The starting design is a nanobody that sits against several strands and neighbouring loops of a bacterial DUF2577 domain-containing protein, shown here as what may be a single domain.

Target: MSTGWRLNCGEASLLSDYGDLLGVIKRSALEAMEASQPVRIYYGSVIGTEPLRILVDQRLTLGAAQVVLTRNVTDYEVRVTKDDEDGTTDTDTVIVHNALKIGENVILCRQQGGQKFVVLERMVGI

Starting design: QVQLQESGGGLVQAGGSLRLSCAASGNSISNDFVGWYRQAPGKEREFVAAINSDGDTYYADSVKGRFTISRDNAKNTVYLQMNSLKPEDTAVYYCASNFGRYWGQGTQVTVSS

Numbering runs sequentially along each chain, without an antibody scheme. Every structure and binding verdict here comes from computation, not experiment.

The binder's F99, in CDR3, lies against target Y43, G44, S45 and L55 through Q58, with R101 also on Y43. In CDR1, F33 covers target S45, I47 and L55 and makes a backbone hydrogen bond to Q58. CDR2's Y58 rests on target I47. From the framework, Y37 hydrogen-bonds to target N105 and the G103 backbone, F47 meets I102 and G103, and W103 meets G125 and I126.

Replacements always refer to the binder. Each candidate is compared with the working design, the best so far.

## Candidate 1

Q: What does Y58F do in CDR2?

A: Predicted binding is weaker. The tyrosine rests on target I47, and phenylalanine removes only its hydroxyl, yet the candidate has no reliable placement. The contacts do not explain why.

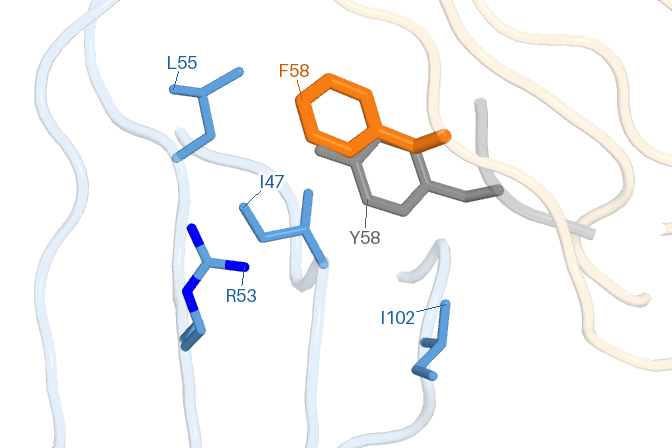
Y58F near target I47, R53, L55 and I102, with the old side chain gray, the new one orange and target residues blue. Each close-up shows one of several predicted models, with close polar atoms joined by dashes; only those that persist from model to model count as bonds in the text.

## Candidate 2

Q: How does F33L fare in CDR1?

A: It weakens predicted binding, and the fit becomes uncertain. Leucine is still hydrophobic, but may cover target S45, I47 and L55 less well than a flat ring.

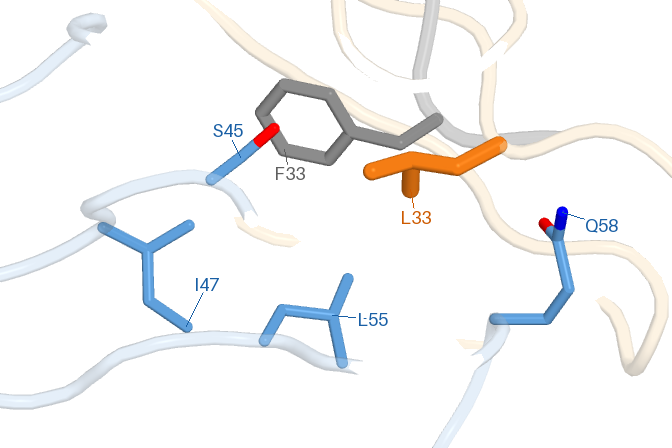
F33L beside target S45, I47, L55 and Q58.

## Candidate 3

Q: What if N31D, D32E, F33L and Y58S come together?

A: Binding is again predicted to be weaker, with no dependable pose. The rings that meet target I47 are gone, while positions 31 and 32 previously only brushed target Q58. No single replacement can be blamed.

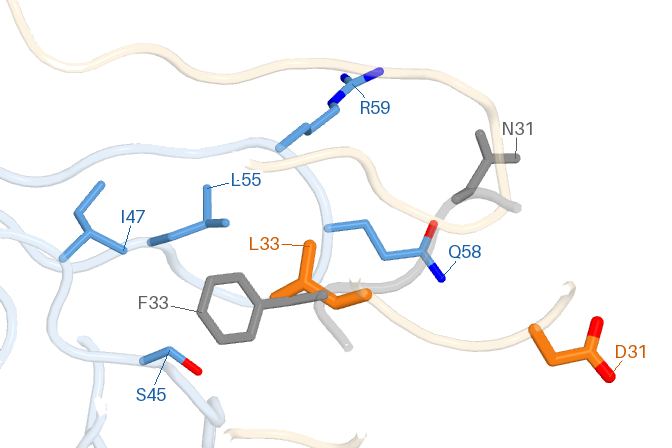
F33L and N31D with target S45, I47, L55, Q58 and R59.

## Candidate 4

Q: What follows from Y58H?

A: Predicted binding is much weaker, and no clear pose emerges. The smaller, polar histidine is plausibly a poor partner for hydrophobic target I47.

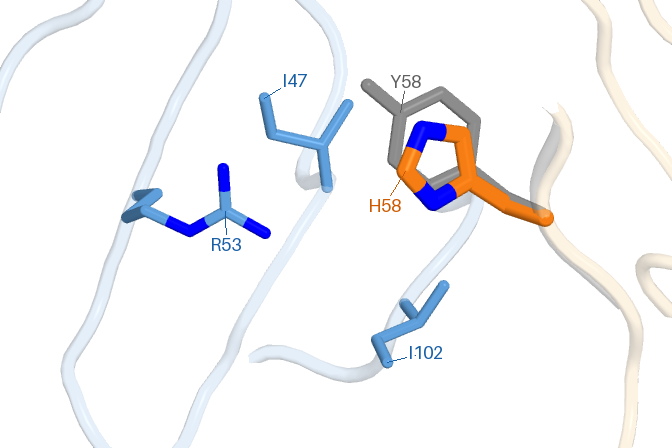
Y58H laid onto the earlier pose, near target I47, R53 and I102.

## Candidate 5

Q: How do F33M, Y58W, N98Q and F99G perform?

A: They make predicted binding far weaker and leave the placement unresolved. Glycine removes the ring lying across target Y43 to S45, a likely cost, though the side chains facing target I47 change too.

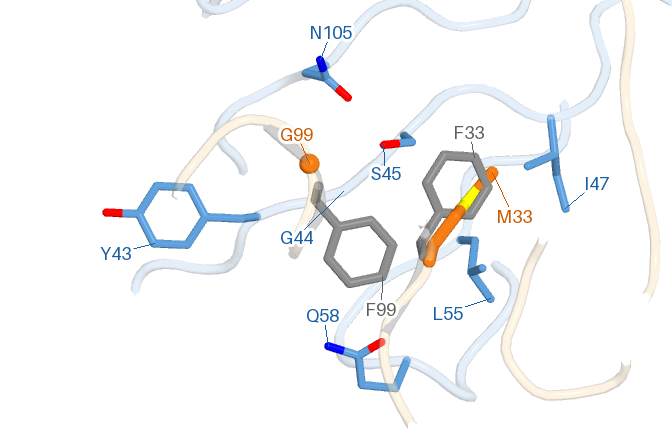
F99G and F33M laid onto the earlier pose, with target Y43, G44, S45, I47 and L55.

## Candidate 6

Q: What about N31D, F33Y, Y58F and F99Y?

A: Modelled binding is much weaker. Every ring survives, but hydroxyls are added at 33 and 99, both near target S45 and L55, and removed at 58. The pose is uncertain, so aromatic character alone appears insufficient.

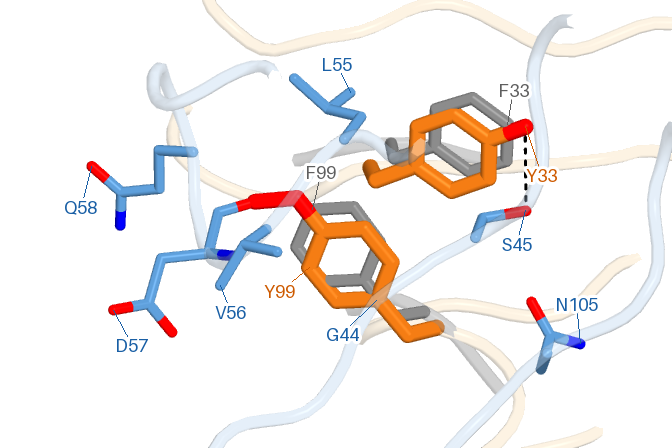
F99Y and F33Y near target G44, S45, L55 and Q58.

## Candidate 7

Q: What happens with S53G, Y58H, F99V and G100I?

A: Far weaker binding is predicted, without a settled pose. Y58H is already costly alone. Valine also shortens position 99, and isoleucine adds bulk where glycine just grazes target N105.

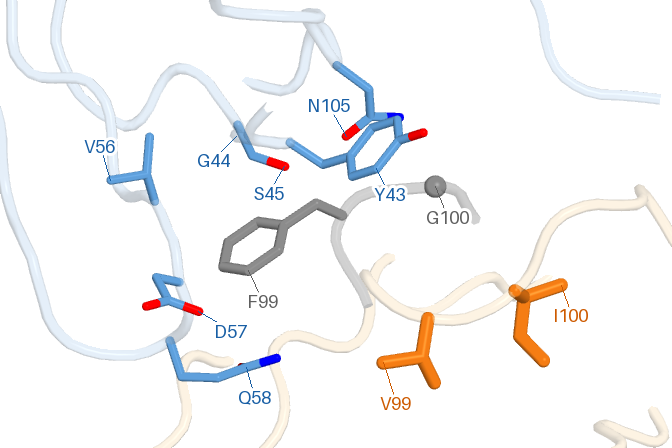
F99V and G100I laid onto the earlier pose, near target Y43, G44, S45 and N105.

## Candidate 8

Q: How do N31Y, N52Y, F99L and R101K compare?

A: Predicted binding becomes much weaker, and the placement is unreliable. Both CDR3 side chains that meet target Y43 change, while large rings arrive near target R59 and L55. Lost packing or crowding could each contribute.

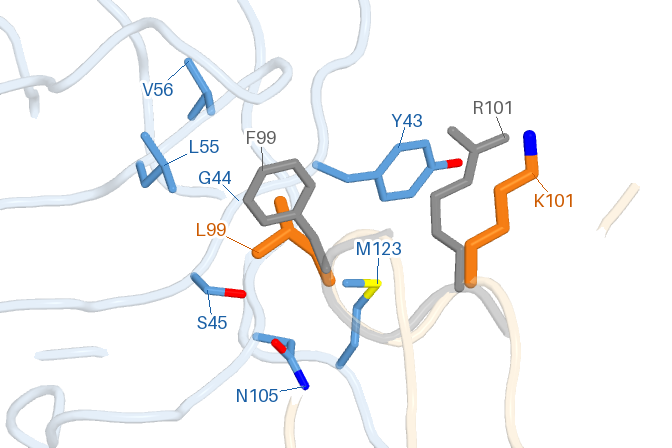
F99L and R101K laid onto the earlier pose, with target Y43, S45, L55 and M123.

## Candidate 9

Q: What does F99Y do alone in CDR3?

A: It makes predicted binding far weaker, with no trustworthy pose. Phenylalanine lies close against target G44, S45 and L55 through Q58, so there may be no room for a hydroxyl at its tip.

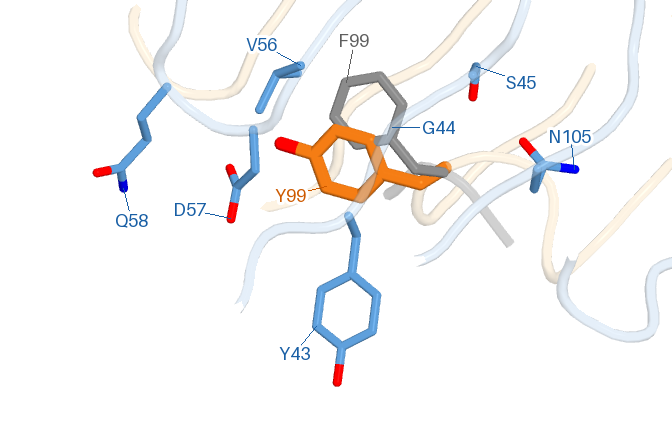
F99Y among target Y43, G44, S45, V56, D57 and Q58.

## Candidate 10

Q: What comes of I29F, F33N, N52T and Y58F?

A: Computed binding is much weaker, and the pose is in doubt. Position 29 has no lasting target contact beforehand, and 52 only skims target L55. Losing the F33 ring is a plausible cause, but is not isolated.

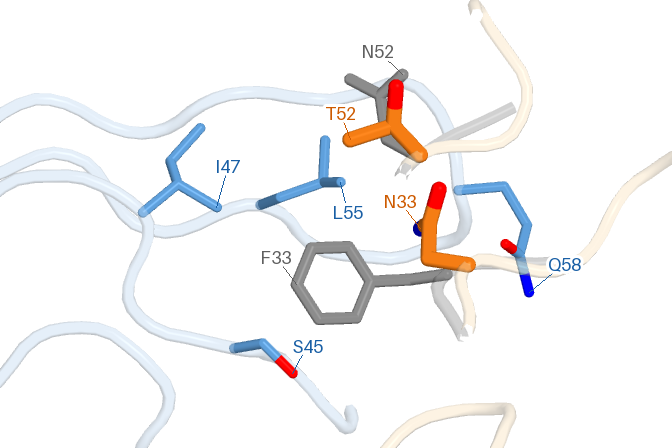
F33N and N52T laid onto the earlier pose, with target S45, I47, L55 and Q58.

## Candidate 11

Q: How does F99E fare?

A: Predicted binding is far weaker, and no convincing fit appears. Glutamate gives up the ring and may bury a negative charge near target L55 and D57.

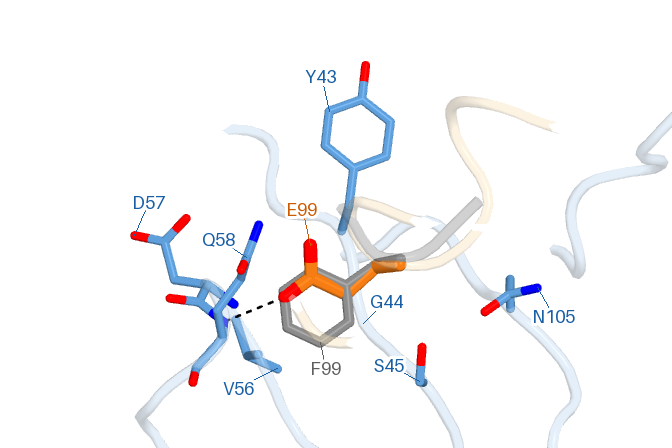
F99E among target Y43, G44, S45, V56, D57 and Q58.

## Candidate 12

Q: What happens with D32N, S53A, Y58F and F99H?

A: Predicted binding is much stronger, and all four replacements enter the working design. H99 still lies against target Y43, G44, S45, L55 and D57. It stops packing on V56 and Q58, but adds hydrogen bonds to the S45 side chain and the S45 and D57 backbones. A compact ring with polar nitrogens seems to suit this spot, though histidine is never tested alone.

F58 stays on target I47, despite its earlier cost in isolation. A53 lightly touches target Q58 and R59, N32 has no persistent contact, and F33 loses its backbone bond to target Q58.

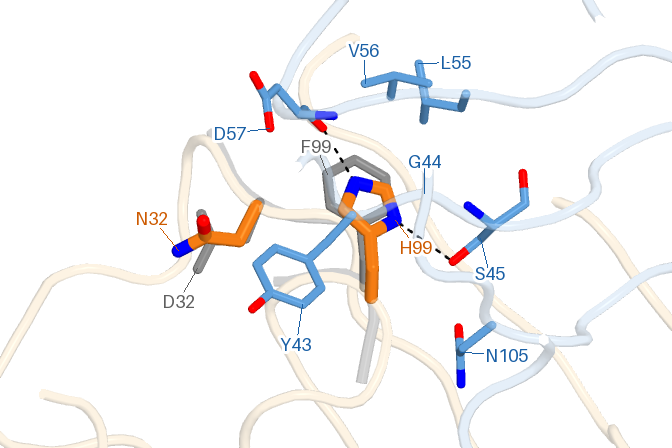
F99H and D32N with target Y43, G44, S45, L55 and D57.

## Candidate 13

Q: What do F33N, V34M, A53S and H99F do?

A: They leave predicted binding much weaker and the pose undetermined. Phenylalanine cannot make histidine's side-chain hydrogen bonds, and asparagine removes the ring over target S45, I47 and L55. Either loss could matter, while positions 34 and 53 have little or no contact beforehand.

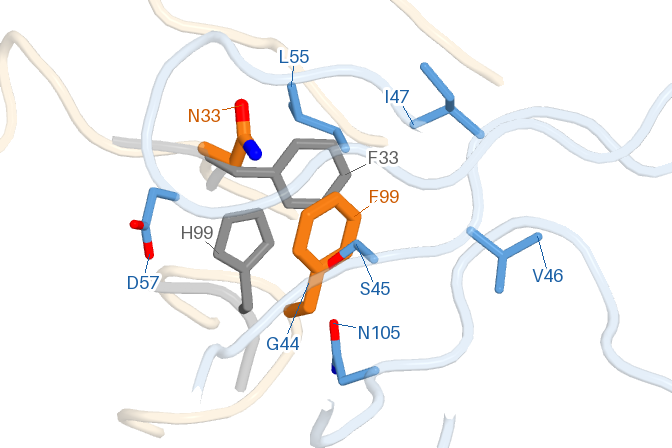
H99F and F33N laid onto the earlier pose, near target G44, S45, I47, L55 and D57.

## Candidate 14

Q: What is the effect of R101M in CDR3?

A: Far weaker binding is predicted. Methionine still sits against target Y43, so the contacts alone do not account for this. Arginine's flat, positive tip may pair better with the tyrosine ring.

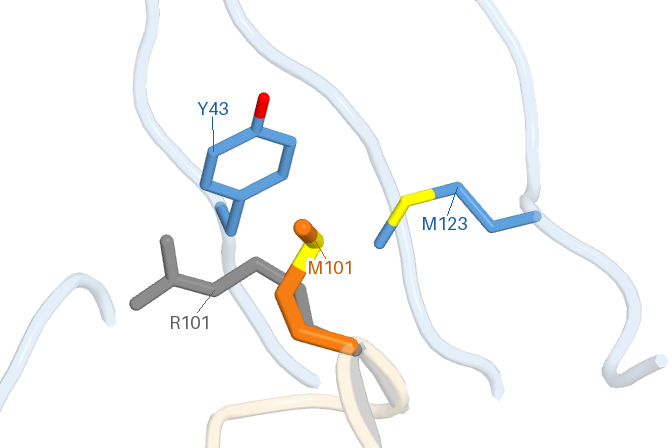
R101M beside target Y43 and M123.

## Candidate 15

Q: What does N52T do alone in CDR2?

A: Predicted binding is stronger, and T52 joins the working design. Asparagine only skims target L55, whereas threonine packs against it, plausibly through its methyl group. Elsewhere, N31 gains a hydrogen bond to target R59, N32 settles against Q58, and F33 recovers its backbone bond to Q58. Packing of F33 on target I47 and H99 on target D57 is lost. Candidate 10 also carries N52T, so a failed combination can hide a useful replacement.

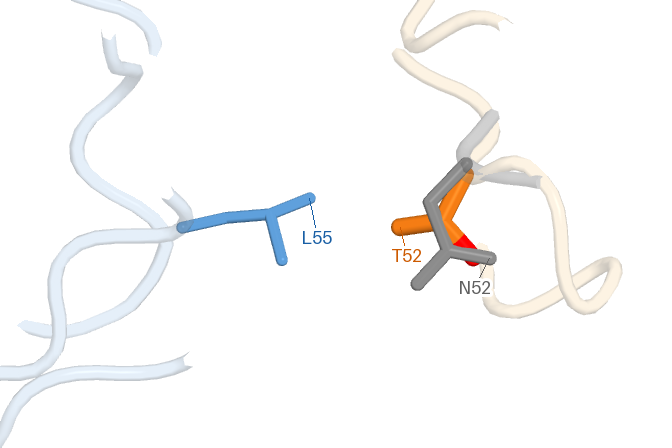
N52T beside target L55.

## Candidate 16

Q: How do N31V, N32R, D54N and F58L perform?

A: Predicted binding turns much weaker, with no secure placement. In the working design, N31 hydrogen-bonds to target R59 and D54 forms a salt bridge with it. The replacements remove that side-chain chemistry, add positive charge nearby and take the ring off target I47. Their separate effects are unknown.

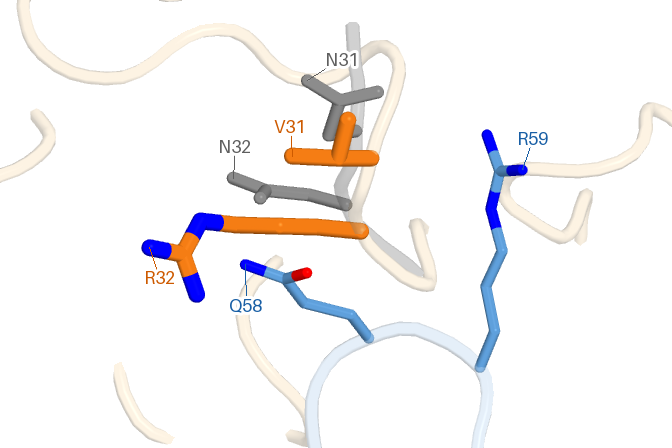
N32R and N31V near target Q58 and R59.

## Candidate 17

Q: What follows from N31Q, N98T, G100Q and R101Y?

A: Binding is predicted to be far weaker, and the pose is unclear. The arginine on target Y43 goes, and the side chain facing target R59 lengthens. Glutamine at 100 might also crowd target N105 and M123.

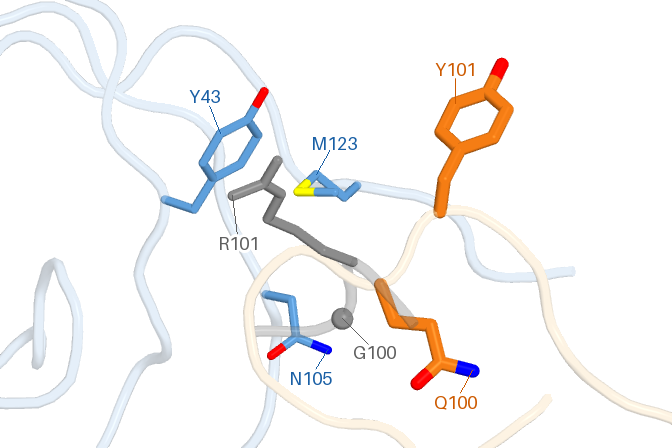
R101Y and G100Q laid onto the earlier pose, with target Y43, N105 and M123.

## What this target wants

The best design is candidate 15, carrying D32N, N52T, S53A, Y58F and F99H. Its predicted binding is much stronger than the start's, and its modelled interface is moderately confident.

Final design: QVQLQESGGGLVQAGGSLRLSCAASGNSISNNFVGWYRQAPGKEREFVAAITADGDTFYADSVKGRFTISRDNAKNTVYLQMNSLKPEDTAVYYCASNHGRYWGQGTQVTVSS

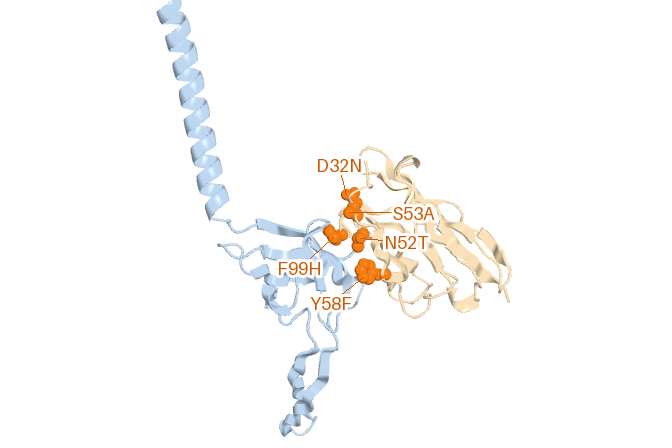
The final complex, with the target pale blue, the binder pale orange and side chains that differ from the start as orange spheres.

The predictions favor a compact, hydrogen-bonding ring at binder position 99. Here histidine lies against target Y43, G44, L55 and Q58, bonding to the S45 side chain and the S45 and Q58 backbones. They also favor phenylalanine at 33 over target S45 and L55, threonine at 52 against L55, and arginine at 101 on Y43. Target I47 appears to suit a largely nonpolar ring at 58, though phenylalanine succeeds only alongside other replacements.

At the edge, binder N31 and D54 give target R59 polar and acidic partners, and N32 meets target Q58. Framework Y37, F47 and W103 keep their contacts with target I102, G103, N105, G125 and I126, but no candidate tests them.

The predictions argue against tyrosine or glutamate at 99, leucine at 33, histidine at 58 and methionine at 101, each of which weakens modelled binding by itself.